Student: The target is an EthD domain-containing protein from Periconia: MSTSTAKPAVIITCLYPRVPEFSFNTDYYLSTHIPLAKELWGPLGMGRVSVAEVTGSPDYAYKITIEFKDLESWETALEDESTRRLGDDGKNFTNSKPVFIAGNVIG

The starting design is a 73-residue minibinder: MPYSYSIEEQREMLRRLRRIVREQGSYTLALEFFFFYFISAPDVADEEYREALALIRYARRNGGNPRRRFEEQ

Structure prediction before any mutation:
């Protein structure tokens, strides 16, 4: 096998709650917001990003899984001043404030 | 939970972040708080954002940094 697979040390889960009058522009999110995240966080250790529409939950509508090289890379990304652009972009696609859950990979 | 916060709410969140950093000394709690109230919310005022970021950087130096046993006088 000529391809090696690097396993991330950190996985971030981003969840968008179902709020009253929930609104989410999936075209904008996929065509603009996610590319912005890759532009800003890619150099800082972000790897694979997966976006899923949640099934079977009354509480959450969208789930995003974000891989980071390690915990220090994730912490550095959060401290990078350009990261606020991702938060500010939220008003362009949704009225739902996301929740982020970070976890160390142990298996 | 509100999508964005008024300036008074932002100032209150900054006061709470200061307490987490300076009284509780927990970088992990501070970072989670910072992410929730300052990163995930749009339109945070520049001064409040920068001060919150400075607190996080301070907490990282003091909460996640090497141990006392290497600290010489």
């Amino acid at each position: 096998m000529s391809t090696s697979t690097a396993k991330p040390a950190v996985i971030i889960t981003c969840l968008y709650p179902r709020v009253p009058e929930f609104s989410f522009n999936t075209d904008y999110y996929l065509s603009t917001h996610i590319p912005l995240a890759k532009e800003l966080w890619g150099p800082l250790g972000m790897g694979r990003v997966s976006v899923a529409e949640v099934t079977g939950s009354p509480d959450y509508a969208y789930k995003i899984t974000i891989e980071f090289k390690d915990l220090e890379s994730w912490e550095t990304a959060l401290e990078d001043e350009s990261t606020r652009r991702l938060g500010d972009d939220g008003k362009n696609f949704t009225n739902s404030k996301p929740v982020f859950i970070a976890g160390n990979v142990i298996g | 939970m509100p999508y964005s916060y008024s300036i008074e709410e932002q100032r209150e969140m900054l006061r709470r972040l200061r307490r987490i950093v300076r009284e509780q000394g927990s970088y992990t709690l501070a970072l989670e708080f910072f992410f929730f109230y300052f990163i995930s919310a749009p339109d945070v005022a520049d001064e409040e954002y920068r001060e919150a970021l400075a607190l996080i950087r301070y907490a990282r130096r003091n909460g996640g940094n090497p141990r006392r046993r290497f600290e010489e006088q």

How do they fit together?

Tutor: Every structure and outcome here is computed, with nothing measured. Of the residues we discuss, those numbered 72 and above are the target's, and the rest are the binder's.

The binder's second helix sets Leu31, Phe35 and Ile39 against target Leu78. Its third helix runs along target Glu75, Glu79, Glu81 and Arg84. The loop between these helices meets Arg84, Asp88 and Lys91, while the N-terminal loop rests on Asn95 through Lys97.

Student: What does the first step, p.Arg60Met, do?

Tutor: Arg60, in the third helix, forms salt bridges with target Glu75 and Glu79 and a hydrogen bond with Thr76. The substitution ranks worse, so the starting design remains the current lead. Methionine still touches both glutamates, but its neutral side chain probably cannot make up for arginine's polar bonds.

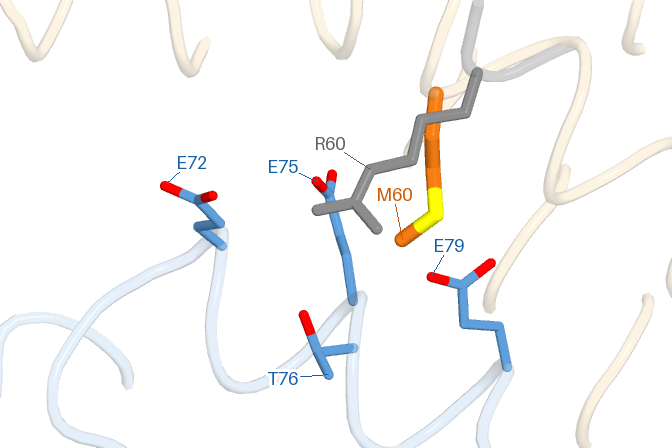
The site of p.Arg60Met, with the old side chain gray, the new one orange, and target Glu72, Glu75, Thr76 and Glu79 blue. The close-ups each come from a single predicted structure, whose polar contacts are dashed; the text follows the consensus of the predictions, so the two can differ.

Student: What about p.Tyr3Phe, p.Ala41Ser and p.Asp46Glu together?

Tutor: In the loops, Tyr3 lies against target Asn95 through Lys97, and Ala41 grazes Asp88 and Lys97. Asp46, in the third helix, pairs with Arg84. The trio is predicted to boost binding and becomes the current lead. Phe3 spreads over Gly90, Lys91 and Thr94 through Ser96, Ser41 hydrogen-bonds to Lys97, and Glu46 keeps the salt bridge. Binder Arg50 also gains one with Glu81. No single substitution can take the credit.

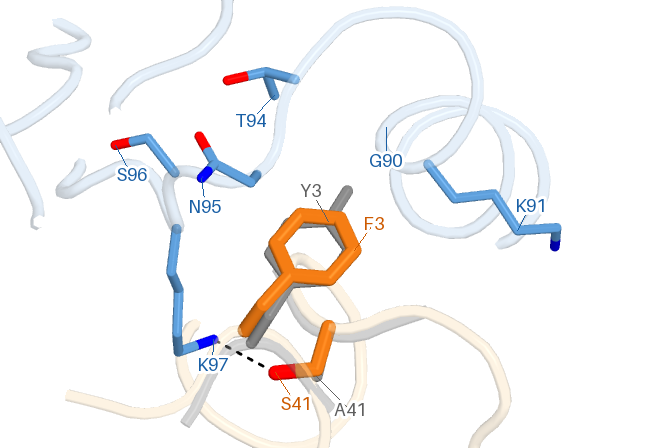
Substitutions p.Tyr3Phe and p.Ala41Ser beside target Gly90, Lys91 and Thr94 through Lys97.

Student: And p.Tyr49Arg?

Tutor: Tyr49, in the third helix, leans on target Arg84. The variant ranks far worse than the current lead. It has no reliable modelled placement, though two neighbouring positive charges could plausibly repel.

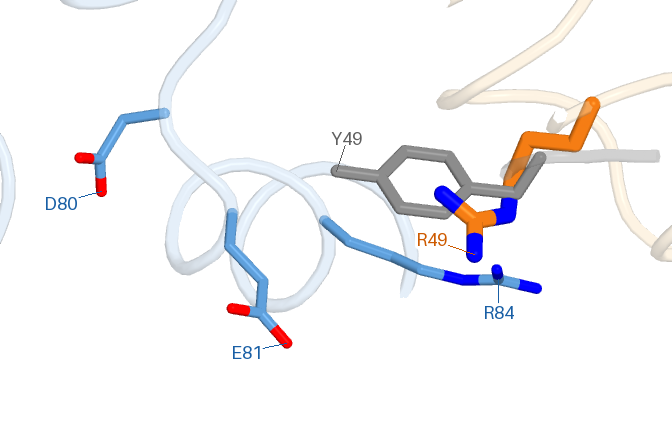
Substitution p.Tyr49Arg with target Asp80, Glu81 and Arg84.

Student: How do p.Tyr5Trp, p.Val44Ile and p.Arg60Lys fare?

Tutor: Loop residues Tyr5 and Val44 contact target Lys97 and Arg84 respectively, while Arg60 bonds with Thr76 and Glu79. The set underperforms badly in silico. Trp5 and Ile44 keep their contacts, and Lys60 holds Glu79 but loses Thr76. Phe3 also slips off Gly90, Lys91 and Thr94, so the cause could lie in several places.

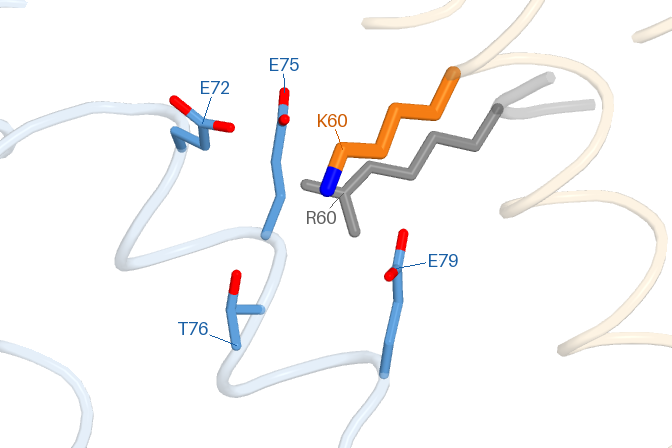
Substitution p.Arg60Lys with target Glu75, Thr76 and Glu79.

Student: What happens with p.Pro42Ser?

Tutor: Pro42, in the connecting loop, sits against target Asp88. This step is predicted to diminish binding. Serine hardly reaches Asp88, and binder Asp43 loses its salt bridge to Lys91. Proline's rigidity may hold the loop in position.

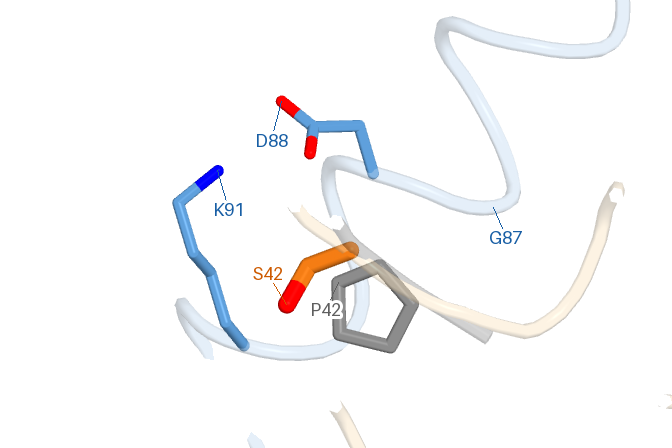
Substitution p.Pro42Ser near target Gly87, Asp88 and Lys91.

Student: And with p.Phe36Asp?

Tutor: Phe36, in the second helix, rests on target Lys97 and makes a backbone hydrogen bond to it. The ranking is about level, and the current lead stays. Aspartate keeps the backbone bond, although the packing and Ser41's bond to Lys97 disappear. The ring seems dispensable.

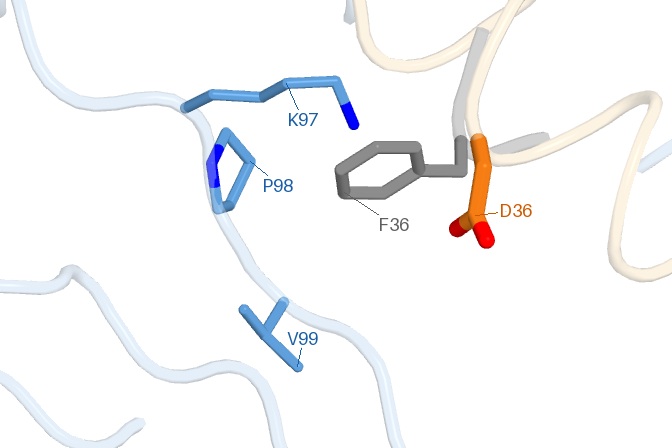
Substitution p.Phe36Asp beside target Lys97, Pro98 and Val99.

Student: What of p.Leu31Met, p.Val44Ile and p.Arg60His?

Tutor: Leu31 touches target Glu75 and Leu78, Val44's backbone bonds to Arg84, and Arg60 engages Thr76 and Glu79. Together the substitutions rank worse. Met31 contacts Leu78 and Glu79, Ile44 keeps the backbone bond, and His60 hydrogen-bonds to Glu79 without a salt bridge. The lost charge may matter, but it is not tested alone here.

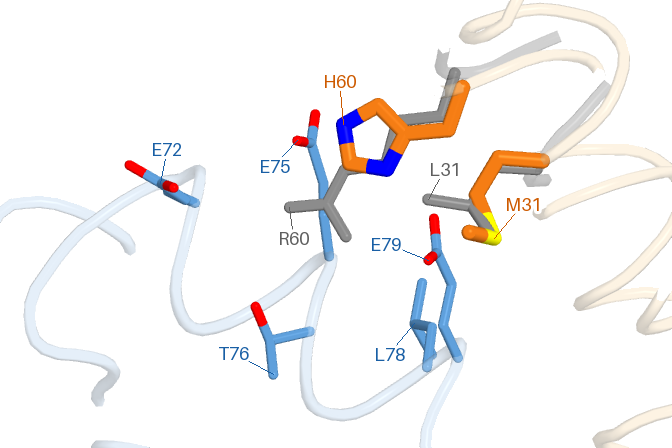
Substitutions p.Arg60His and p.Leu31Met with target Glu75, Thr76, Leu78 and Glu79.

Student: How about p.Arg60Glu?

Tutor: Again, Arg60 starts out bonded to target Thr76 and Glu79. This substitution is predicted to diminish binding sharply. Glu60 puts a negative charge near Glu79, probably turning attraction into repulsion, and binder Arg50 loses its bridge to Glu81.

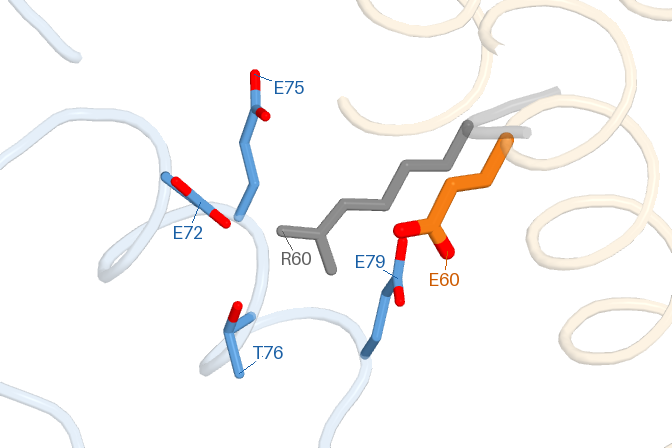
Substitution p.Arg60Glu with target Glu75, Thr76 and Glu79.

Student: What comes of p.Ile39Asn, p.Pro42Arg and p.Glu46Leu?

Tutor: In the current lead, Ile39 only brushes target Leu78, Thr83 and Gly87, Pro42 touches Asp88, and Glu46 pairs with Arg84. The combination ranks far worse. Asn39 hydrogen-bonds to the backbone of Leu78, Asp80 and Arg84, and Arg42 to that of Gly90 and Thr94. However, Leu46 gives up the salt bridge, and Phe3 and Tyr5 lose contacts. The added bonds apparently do not offset the costs.

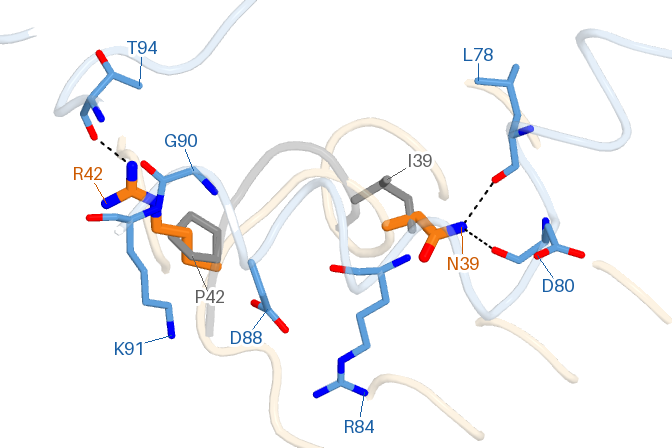
Substitutions p.Ile39Asn and p.Pro42Arg among target Leu78, Asp80, Arg84, Asp88, Gly90 and Thr94.

Student: What does p.Ile56Gln do?

Tutor: Ile56, in the third helix, lies against target Glu79. In silico, the variant underperforms by a wide margin. No trustworthy arrangement of the complex emerges, so it is only an inference that this spot needs a nonpolar side chain.

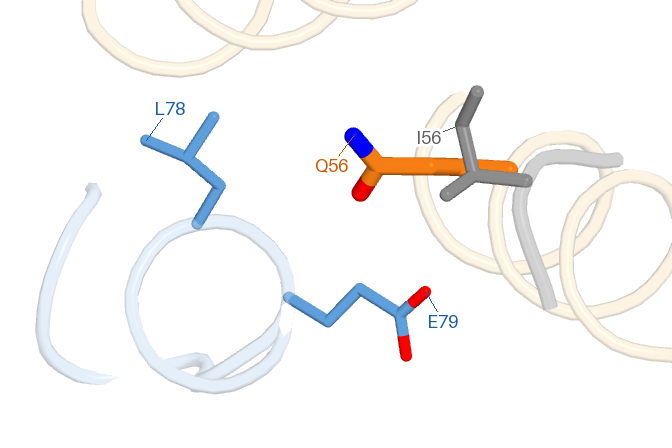
Variant p.Ile56Gln laid onto the earlier design's pose, with target Leu78 and Glu79.

Student: And p.Ile56Val?

Tutor: Starting from the same isoleucine contact with target Glu79, this one outperforms the current lead in silico and is carried forward. Valine retains the contact, and binder Tyr27 now settles against Glu79 too. A smaller side chain that stays nonpolar may let its neighbours fit more closely.

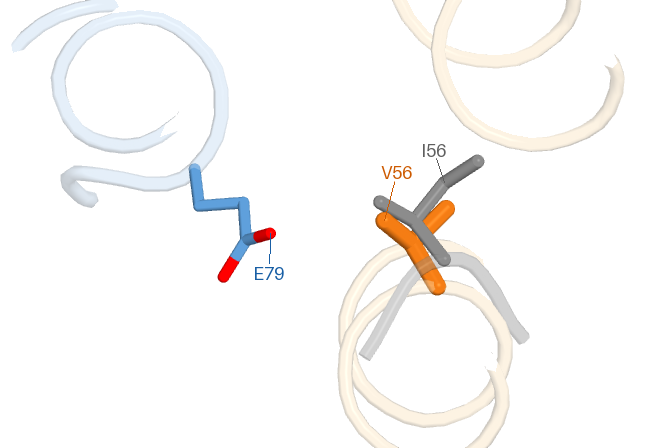
Substitution p.Ile56Val beside target Glu79.

Student: How do p.Asp43Arg, p.Leu53Met and p.Arg57Gln turn out?

Tutor: Asp43, in the loop, pairs with target Lys91 and bonds through its backbone to Asp88, despite their like charges. In the third helix, Leu53 touches Glu79 and Glu81, and Arg57 forms salt bridges with both. The set is predicted to diminish binding greatly. Arg43 keeps the backbone bond but merely touches Lys91, Met53 retains only Glu79, and Gln57 has no lasting contact. Losing the charge pairs is a plausible cause.

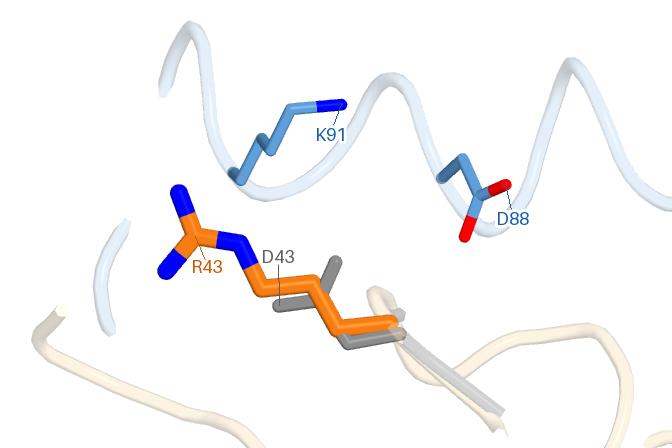
Substitution p.Asp43Arg with target Asp88 and Lys91.

Student: What about p.Phe3His, p.Arg50Phe and p.Leu53Phe?

Tutor: Phe3 covers target Gly90, Lys91 and Thr94 through Ser96, Arg50 pairs with Glu81, and Leu53 touches Glu79 and Glu81. This variant ranks far worse. Its position on the target is too uncertain for contacts to explain why.

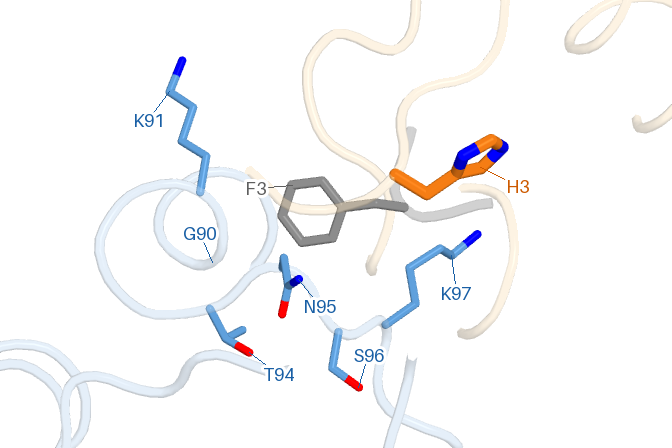
Substitution p.Phe3His near target Gly90, Lys91 and Thr94 through Lys97.

Student: And p.Phe35Val?

Tutor: Phe35, in the second helix, meets a hydrophobic patch of target Trp74, Leu78 and Phe100. The variant ranks better and becomes the current lead. Valine keeps Leu78 and Phe100, binder Ile39 gains contact with Leu78, and Ser40 trades a hydrogen bond to Lys97 for one to Pro98's backbone. Less bulk perhaps lets the helix seat more snugly.

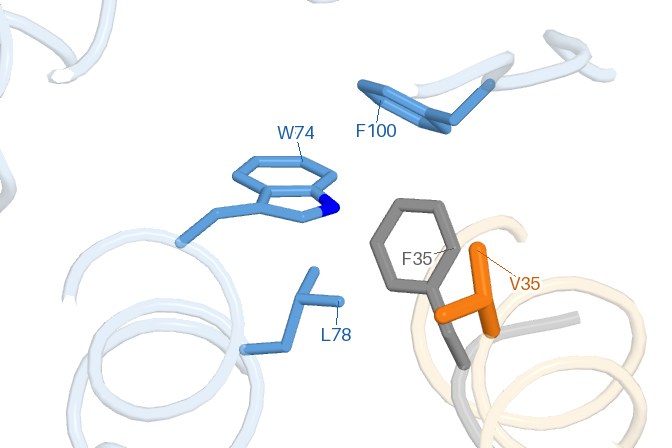
Substitution p.Phe35Val against target Trp74, Leu78 and Phe100.

Student: What happens with p.Tyr49Asp?

Tutor: Tyr49 lies along target Arg84 and hydrogen-bonds to its backbone. Aspartate underperforms severely in silico, leaving no dependable pose. Since both charges fare poorly here, tyrosine's ring and reach probably matter more than charge pairing.

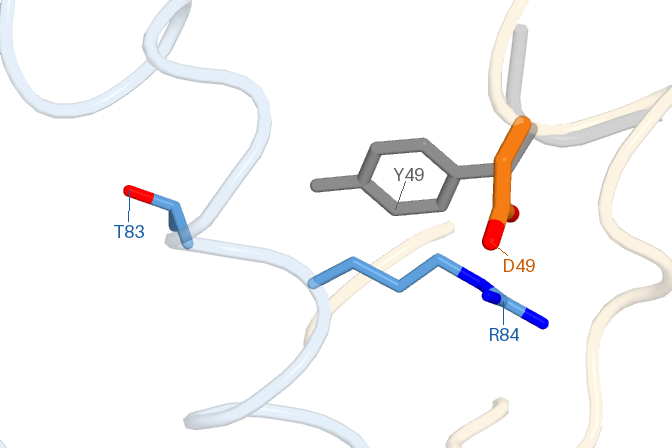
Variant p.Tyr49Asp laid onto the earlier design's pose, with target Thr83 and Arg84.

Student: And with p.Asn65Arg?

Tutor: Asn65 sits in a loop without any persistent target contact. Predicted binding is essentially unchanged, and the substitution is not kept. Arginine finds no steady partner either, which likely explains the result.

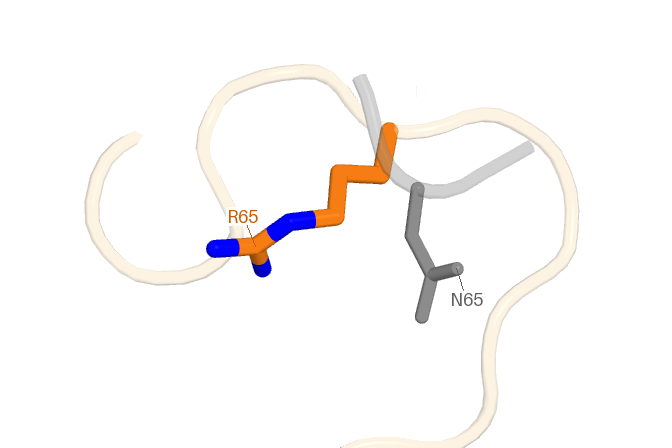
Substitution p.Asn65Arg, with no target residue near enough to draw.

Student: How do p.Leu31Met, p.Ala45Gln and p.Val56Ile fare?

Tutor: Leu31 touches target Leu78, loop residue Ala45 skims Arg84, and Val56 meets Glu79. The set ranks worse. Met31 adds Glu79 and the other two keep similar contacts, but Tyr27's packing against Glu79 and Ile39's against Leu78 are lost. That fits the earlier preference for Val56, though the other substitutions may contribute.

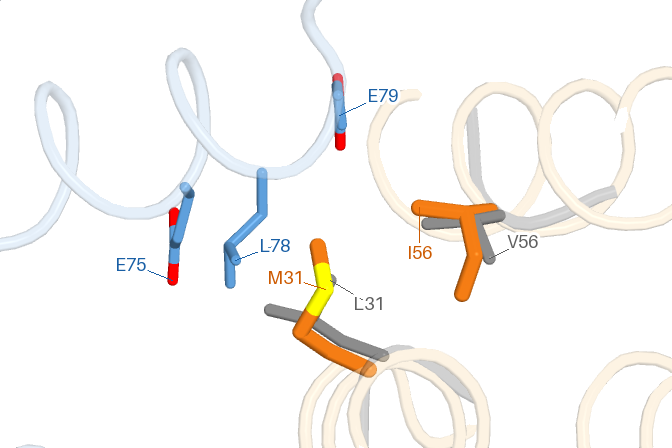
Substitutions p.Leu31Met and p.Val56Ile with target Glu75, Leu78 and Glu79.

Student: What does p.Ser40Ala do?

Tutor: Ser40, in the second helix, touches target Lys97 and Pro98 and hydrogen-bonds to the latter's backbone. The variant ranks about the same, so serine stays. Alanine keeps both packing contacts, suggesting that the hydrogen bond adds little.

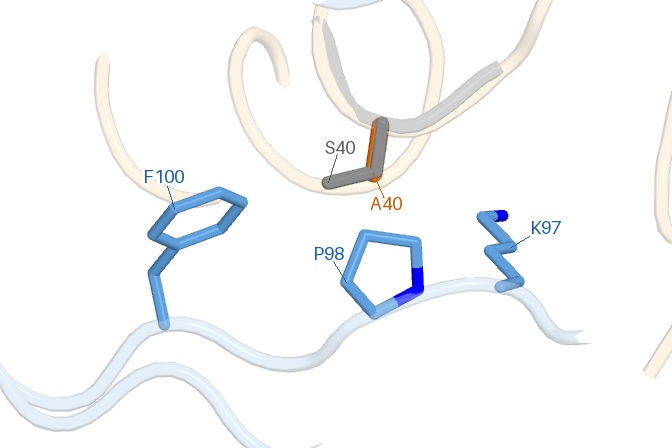
Substitution p.Ser40Ala beside target Lys97, Pro98 and Phe100.

Student: Which design comes out best overall?

Tutor: The one carrying p.Tyr3Phe, p.Phe35Val, p.Ala41Ser, p.Asp46Glu and p.Ile56Val. It ranks far better than the start and has a confidently predicted interface.

Its sequence is: MPFSYSIEEQREMLRRLRRIVREQGSYTLALEFFVFYFISSPDVAEEEYREALALVRYARRNGGNPRRRFEEQ

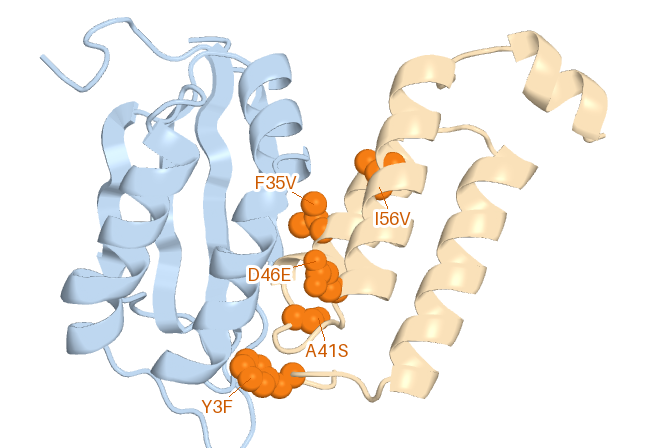
The whole final complex, with the target pale blue, the binder pale orange, and side chains that differ from the start as orange spheres.

Student: So what does this target want from a binder?

Tutor: The predictions favor compact nonpolar side chains at binder positions 35, against target Leu78 and Phe100, and 56, against Glu79. Valine helps on its own at each. They also favor Arg60 facing Glu75 and Glu79, Tyr49 along Arg84, and Pro42 beside Asp88.

Phe3 on the target's loop, Ser41 at Lys97, Asp43 at Lys91, and Leu53 and Arg57 near Glu79 look useful, but the evidence comes only from grouped substitutions. Positions 36, 40 and 65 tolerate the one replacement tried at each.

The predictions argue against a charged residue at 49, glutamine at 56, serine at 42, and giving up arginine at 60, especially for an acid. They also caution against choosing a design simply because it adds hydrogen bonds.